Side-chain substitutions in a minibinder against RsmD

The target is the 16S rRNA (guanine(966)-N(2))-methyltransferase RsmD from Selenomonadaceae.

Target sequence: MRIITGSARGTKLRAPKGTNTRPTADRIKESLFNILRAEVQGKTVLDVFAGSGSLGLEALSRGAENAVFVDKDADSIKIIGDNARHTHLADKADIRRGDAFTLLRKLSGENRLFDVIFCDPPYHFGLCQKLLNAVDGSILKGGGLFIAETGADEVLDASKTGFTLLREQTYGATTKINIYKYMAERISEGEIF

Starting minibinder: MIVFRWSDLSPSARRRLRRARRESRSGLEYDAILAAYAAVRAGRLRGRLTVRVYEEDDDGFEVTYVSRVDLRQLSRRVRRALRELLAQ

This is the structural model for those sequences.
Amino acid sequence: MRIITGSARGTKLRAPKGTNTRPTADRIKESLFNILRAEVQGKTVLDVFAGSGSLGLEALSRGAENAVFVDKDADSIKIIGDNARHTHLADKADIRRGDAFTLLRKLSGENRLFDVIFCDPPYHFGLCQKLLNAVDGSILKGGGLFIAETGADEVLDASKTGFTLLREQTYGATTKINIYKYMAERISEGEIF
Amino acid sequence: MIVFRWSDLSPSARRRLRRARRESRSGLEYDAILAAYAAVRAGRLRGRLTVRVYEEDDDGFEVTYVSRVDLRQLSRRVRRALRELLAQ
């Protein structure tokens, strides 16, 4: 696992022990960030099930202004810190240990709004659906992106949320990237897409 | 569902779409432009549309994905790019 593009291009990232059956992350990450391109530049990013911090650190390397990393596992928090230092991106990383939903409420109470949220939990535990249901304008800016990595056979339901699905891309039989846009009430002018 | 195949385009249309892709801020903005262009070519002028895209990557392999667009909610940048594509 490595940083693919940007200021930290080529830096190898450590992964948490026992995290392990994640699909080949470098290929899928490259594909995702080729879709995103400028969507992360100058933006604020939340990496909710951060693991190694791979997604948040890639966004920072590509020009995101700052990123908050959330993981409940102490080993993951240490690894994110090490990876942020090795990439020279630690000054832009805010690393928080805790339960994702507890930290979302805390960040909302700090008036922290994000442009992009990455959600890459273990597959098939319904965690992406729970987060999709919980995220709203208290944490994500209007027009902001919610990006969920799921198993290829998982189906997310956004019909009772403020989200519109923009793109769905499947990688083999294992993995699906789901890109949602948050539709704030201020919609018709200035809306991109 | 609208099906859009890169292989069905004239060389001129391919050149115009490659320019639109280069000028887009992101692949998501380009997806909206492409989906809107596909909709106009298919005679669809409004509504929420699902577009399945068949493209060829740089190595010649077919790439496919699904994207969605609402023709009533195109951004000014997307509308401008669409007009430029259609003006040729």

Every structure, gain and loss described here is a computed estimate, not a measurement.

1. With S75A, the modelled interface deteriorates. Binder Ser75 lies in a loop and has no lasting contact with the target, yet the alanine variant cannot be placed on the target reliably. The contacts do not explain the loss, and the starting design is kept.

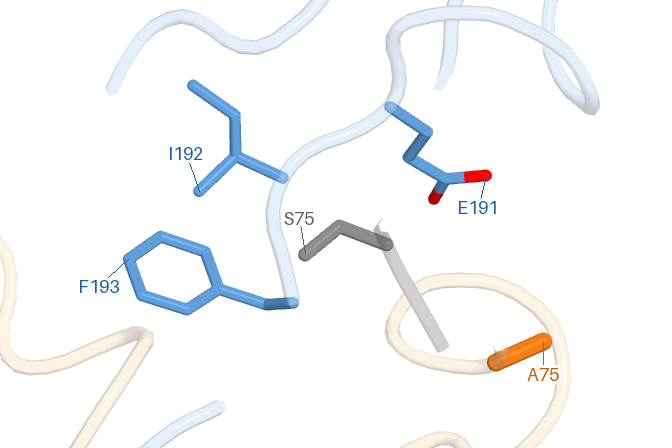
S75A is overlaid on the earlier pose, with the old side chain gray, the new one orange, and target Glu191, Ile192 and Phe193 blue. These views use one predicted model apiece and draw its polar contacts as dashes; some don't hold up in repeat predictions, and the text doesn't count them.

2. S75R also makes the modelled interface deteriorate. A long, positive side chain leaves the binding mode as uncertain as a small, nonpolar one does. The serine hydroxyl may help shape the binder's own loop, and Ser75 stays.

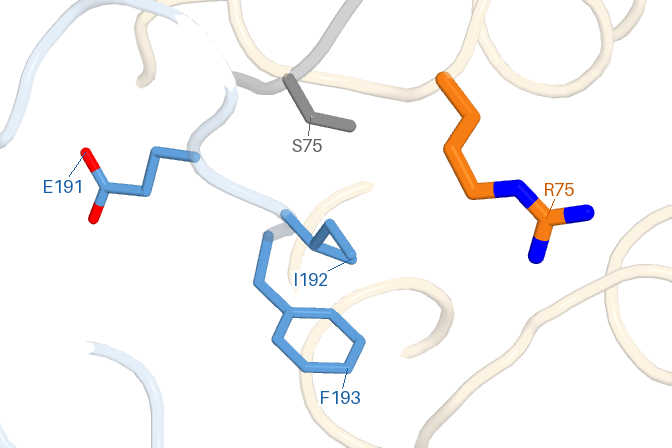
S75R is overlaid on the earlier pose beside target Glu191, Ile192 and Phe193.

3. With R68V, the modelled interface improves greatly. In the binder's third strand, arginine and valine both rest against target Leu165 and share a backbone hydrogen bond with target Leu166. Valine favors strand geometry and offers leucine a compact, nonpolar partner, which may account for the gain. Binder Tyr65 also acquires a contact with target Gln169. This variant becomes the best design so far.

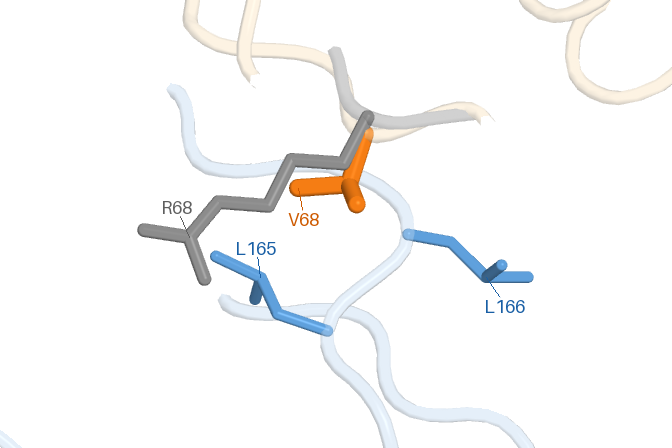
R68V is shown with target Leu165 and Leu166.

4. Y65L and L74I together make the modelled interface deteriorate sharply, and neither is kept. Binder Tyr65, in the third strand, lies against target Arg167 and Gln169, whereas the loop residue Leu74 has no regular partner on the target. The variant has no dependable placement. Losing an aromatic face suited to arginine is a plausible cause, though the two substitutions are not tested separately.

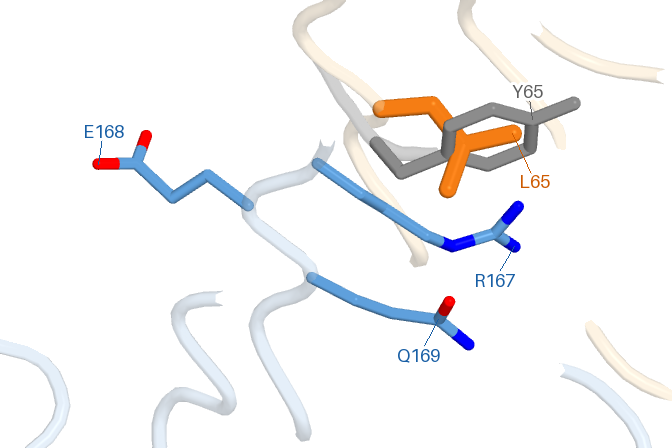
Y65L is shown with target Arg167, Glu168 and Gln169.

5. When D31K is combined with D59R, the modelled interface deteriorates severely. Asp31, in the binder's second helix, forms a salt bridge with target Arg167, while the loop residue Asp59 makes no persistent contact. With both charges reversed, the binding mode becomes uncertain. Lysine would be expected to repel Arg167, but D59R may contribute too. Both aspartates stay.

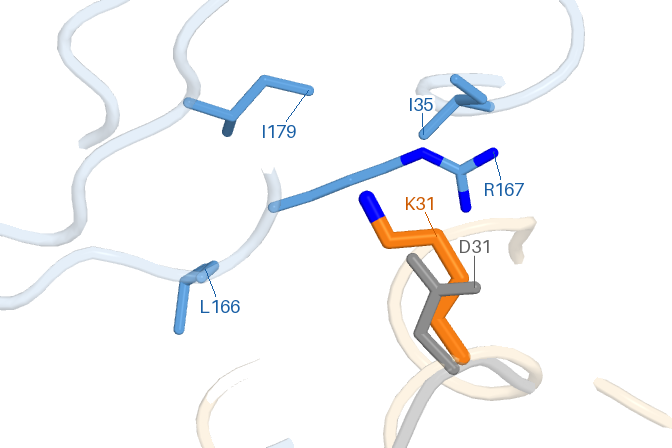
D31K is overlaid on the earlier pose among target Ile35, Leu166, Arg167 and Ile179.

6. The variant carrying S67R and L74F shows a large deterioration of the modelled interface and is set aside. Binder Ser67 only grazes target Leu166, whereas arginine lies against it and hydrogen-bonds to its backbone. However, the binder shifts, and its Val68 loses the backbone bond to that same leucine. Binder position 74 has no stable contact before or after. The new interactions appear to be a poor exchange for the strand pairing.

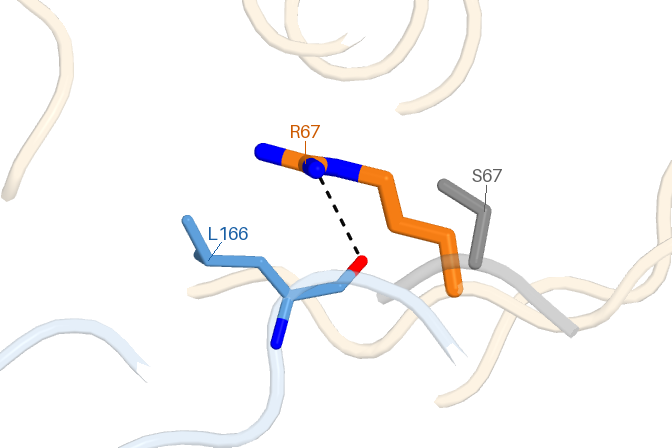
S67R is shown with target Leu166.

7. With R25V and Q73K, the modelled interface deteriorates. Binder Arg25 forms a salt bridge with target Glu39 in the starting design, but in the best design so far this loop residue merely brushes target Arg37 and Ala38. Valine retains only the light touch on Ala38. At binder position 73, glutamine and lysine both skim target Met183. These small differences offer no clear explanation, and the pair is dropped.

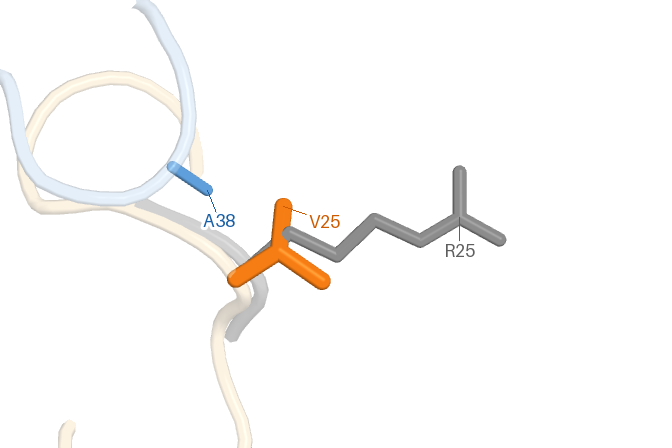
R25V is shown with target Ala38.

8. Pairing S24D with Y65S makes the modelled interface deteriorate markedly, and neither is carried forward. The binder's loop residue Ser24 has only a glancing contact with target Arg37, while its Tyr65 covers target Arg167 and Gln169. The variant cannot be positioned with confidence. Serine is probably too small to replace the ring, although an effect of the added aspartate cannot be excluded.

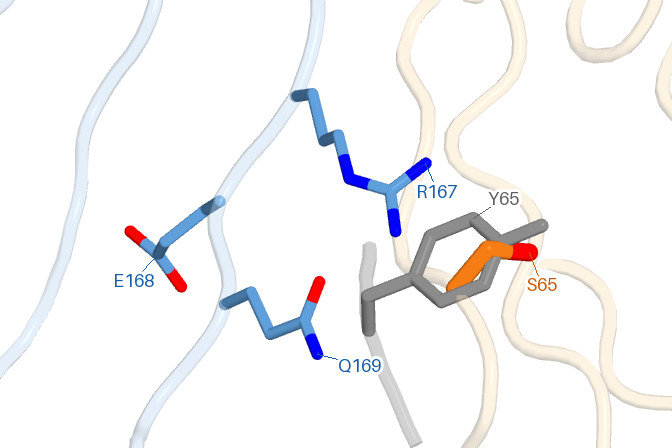
Y65S is overlaid on the earlier pose beside target Arg167, Glu168 and Gln169.

9. Under S24A and G27V, the modelled interface deteriorates greatly. Binder Ser24 hardly reaches target Arg37, but Gly27, in the second helix, comes close enough to make a backbone hydrogen bond with target Ile35. No reliable arrangement emerges for the variant. Such a close approach may leave no room for a branched side chain, though the share of S24A is unknown. Both substitutions are discarded.

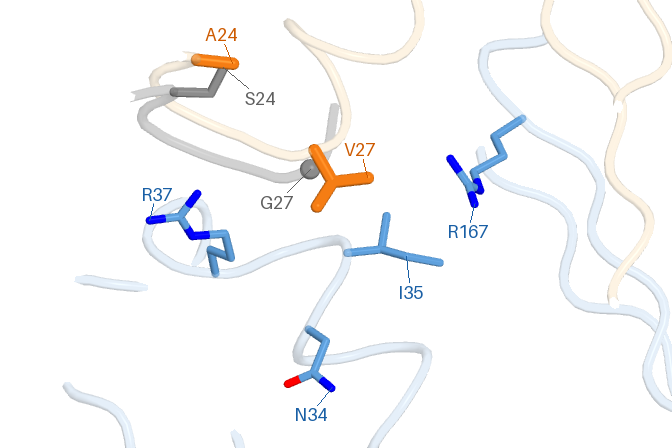
G27V and S24A are shown with target Asn34, Ile35, Arg37 and Arg167.

10. L28V with S67Y brings a steep deterioration of the modelled interface. From the binder's second helix, Leu28 nestles among target Ile35, Glu39, Leu145, Leu166 and Ile179, a mostly hydrophobic patch whose edge binder Ser67 just reaches at Leu166. The variant's placement is uncertain. Valine may be too short to fill the patch, tyrosine may crowd the paired strands, or both. Neither is retained.

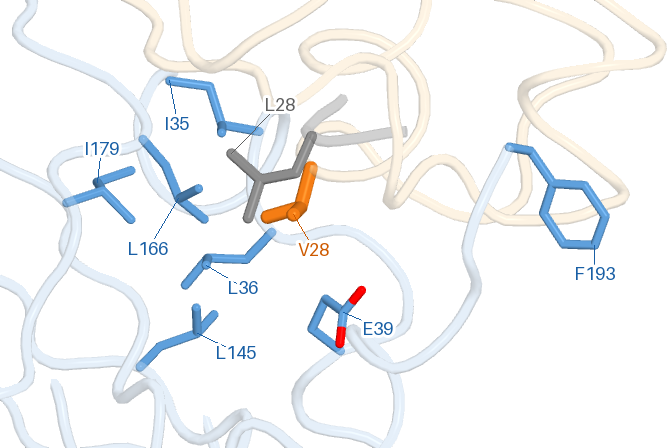
L28V is shown with target Ile35, Leu36, Glu39, Leu145, Leu166, Ile179 and Phe193.

11. With S75I, the modelled interface deteriorates sharply. Binder Ser75 has no consistent target contact to lose, yet the isoleucine variant lacks a well-defined binding mode. Since alanine and arginine also fare worse than serine, a role in loop conformation seems likelier than a simple effect of size or charge. Ser75 remains.

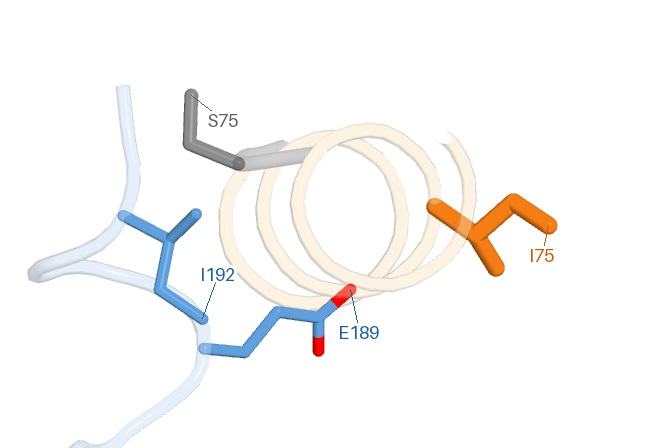
S75I is overlaid on the earlier pose beside target Glu189 and Ile192.

12. S67P and V68E cause the modelled interface to deteriorate severely, and both are rejected. Binder Ser67 skims target Leu166, while Val68 bonds to that residue's backbone and leans on target Leu165. The variant has no trustworthy placement. Proline tends to distort strands, and glutamate would put a charge against a nonpolar side chain, so either could be responsible.

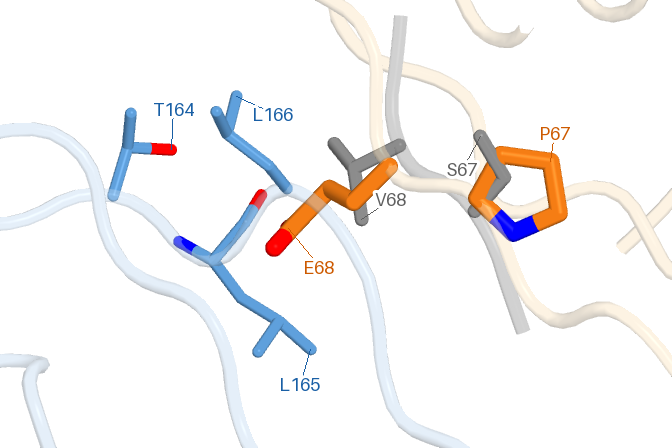
V68E and S67P are overlaid on the earlier pose beside target Thr164, Leu165 and Leu166.

13. When V66T is combined with Q73E, the modelled interface improves. Threonine, branched like valine but more polar, preserves the backbone hydrogen bond between the binder's third strand and target Glu168. In the following loop, Gln73 only brushes target Met183, whereas Glu73 settles against target Ile192. That fuller contact may help, but neither substitution can be credited alone. Both join R68V in the best design so far.

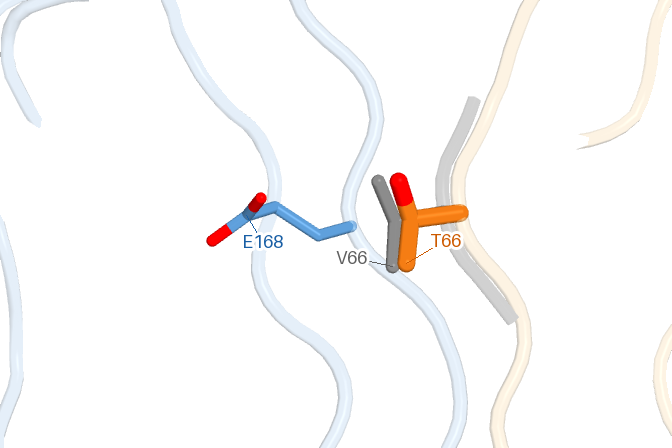
V66T is shown with target Glu168.

14. With R25P and T50R, the modelled interface improves. Where binder Arg25 grazes target Arg37 and Ala38, Pro25 makes a backbone hydrogen bond with Ala38, a bond also present in the starting design. Proline restricts the backbone and may hold its carbonyl ready to accept that bond. In the binder's second strand, Thr50 has no lasting contact, while Arg50 lightly meets target Leu165 and Glu168, perhaps adding some charge attraction to the latter. Their separate effects are unknown, and both are carried forward.

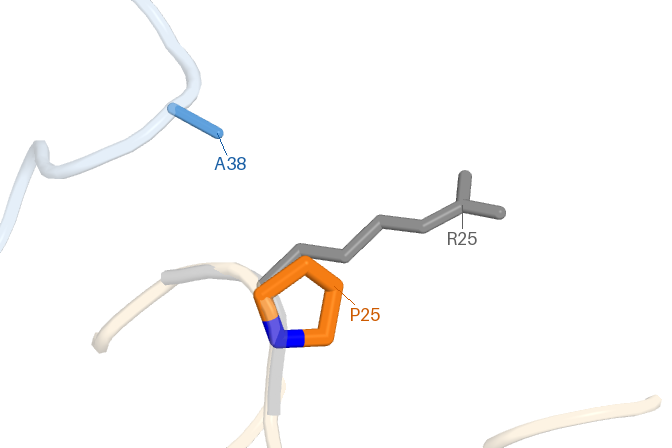
R25P is shown with target Ala38.

15. Y65R makes the modelled interface deteriorate greatly. The binder's new arginine still lies along target Arg167 and Gln169, as tyrosine does, but it brings a positive charge close to that of Arg167. Repulsion probably adds to the loss of the aromatic ring, which the leucine and serine variants also lack. Here the position is tested alone, and Tyr65 stays.

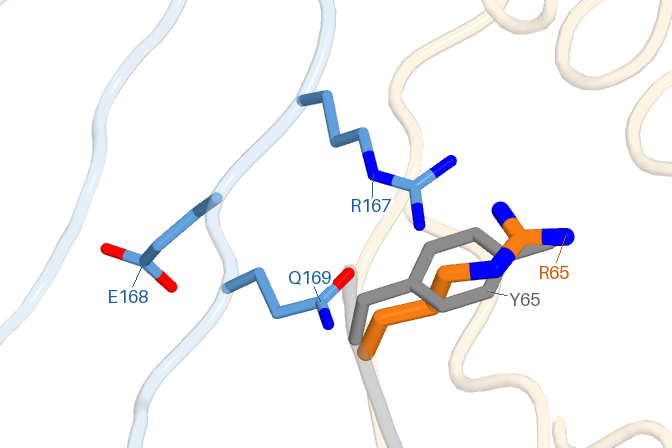
Y65R is shown with target Arg167, Glu168 and Gln169.

The best design overall is variant 14, which carries R25P, T50R, V66T, R68V and Q73E. Its modelled interface is greatly improved over the start and is predicted with confidence.

Final sequence: MIVFRWSDLSPSARRRLRRARRESPSGLEYDAILAAYAAVRAGRLRGRLRVRVYEEDDDGFEVTYTSVVDLRELSRRVRRALRELLAQ

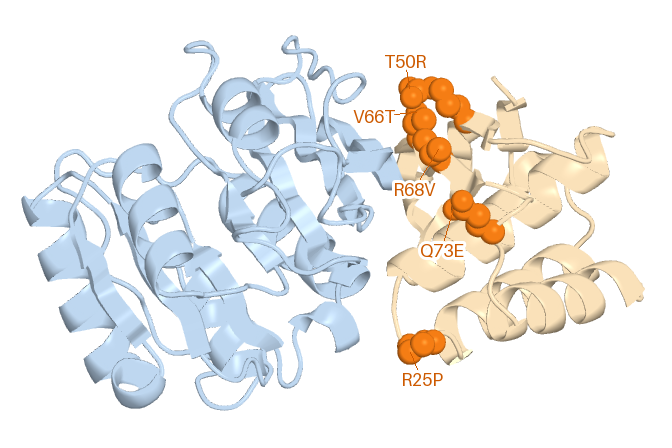
The whole final complex is shown with the target pale blue, the binder pale orange, and the side chains that differ from the start as orange spheres.

Against this target, the predictions favor a binder strand that pairs with target Leu166 and Glu168 through the backbone of binder positions 68 and 66. Branched, strand-forming residues suit both, with a nonpolar valine at 68 against target Leu165 and threonine or valine at 66. Target Arg167 is best met by the binder's aromatic Tyr65 and acidic Asp31, and binder Arg48 adds a hydrogen bond to target Thr164.

Beside the strand, the models favor a leucine at binder position 28 to fill the hydrophobic patch and a glycine at 27 to approach the backbone of target Ile35. Binder Arg21 and Ser24 hydrogen-bond through their backbones to target Arg37, Pro25 does so to target Ala38, and the small, polar Ser26 bonds to target Glu39.

The predictions disfavor positive charge next to target Arg167 and every tested replacement of binder Ser75. On the less certain evidence of paired substitutions, they also disfavor bulk at binder position 27, a shorter side chain at 28, a large residue or proline at 67, and an acid at 68.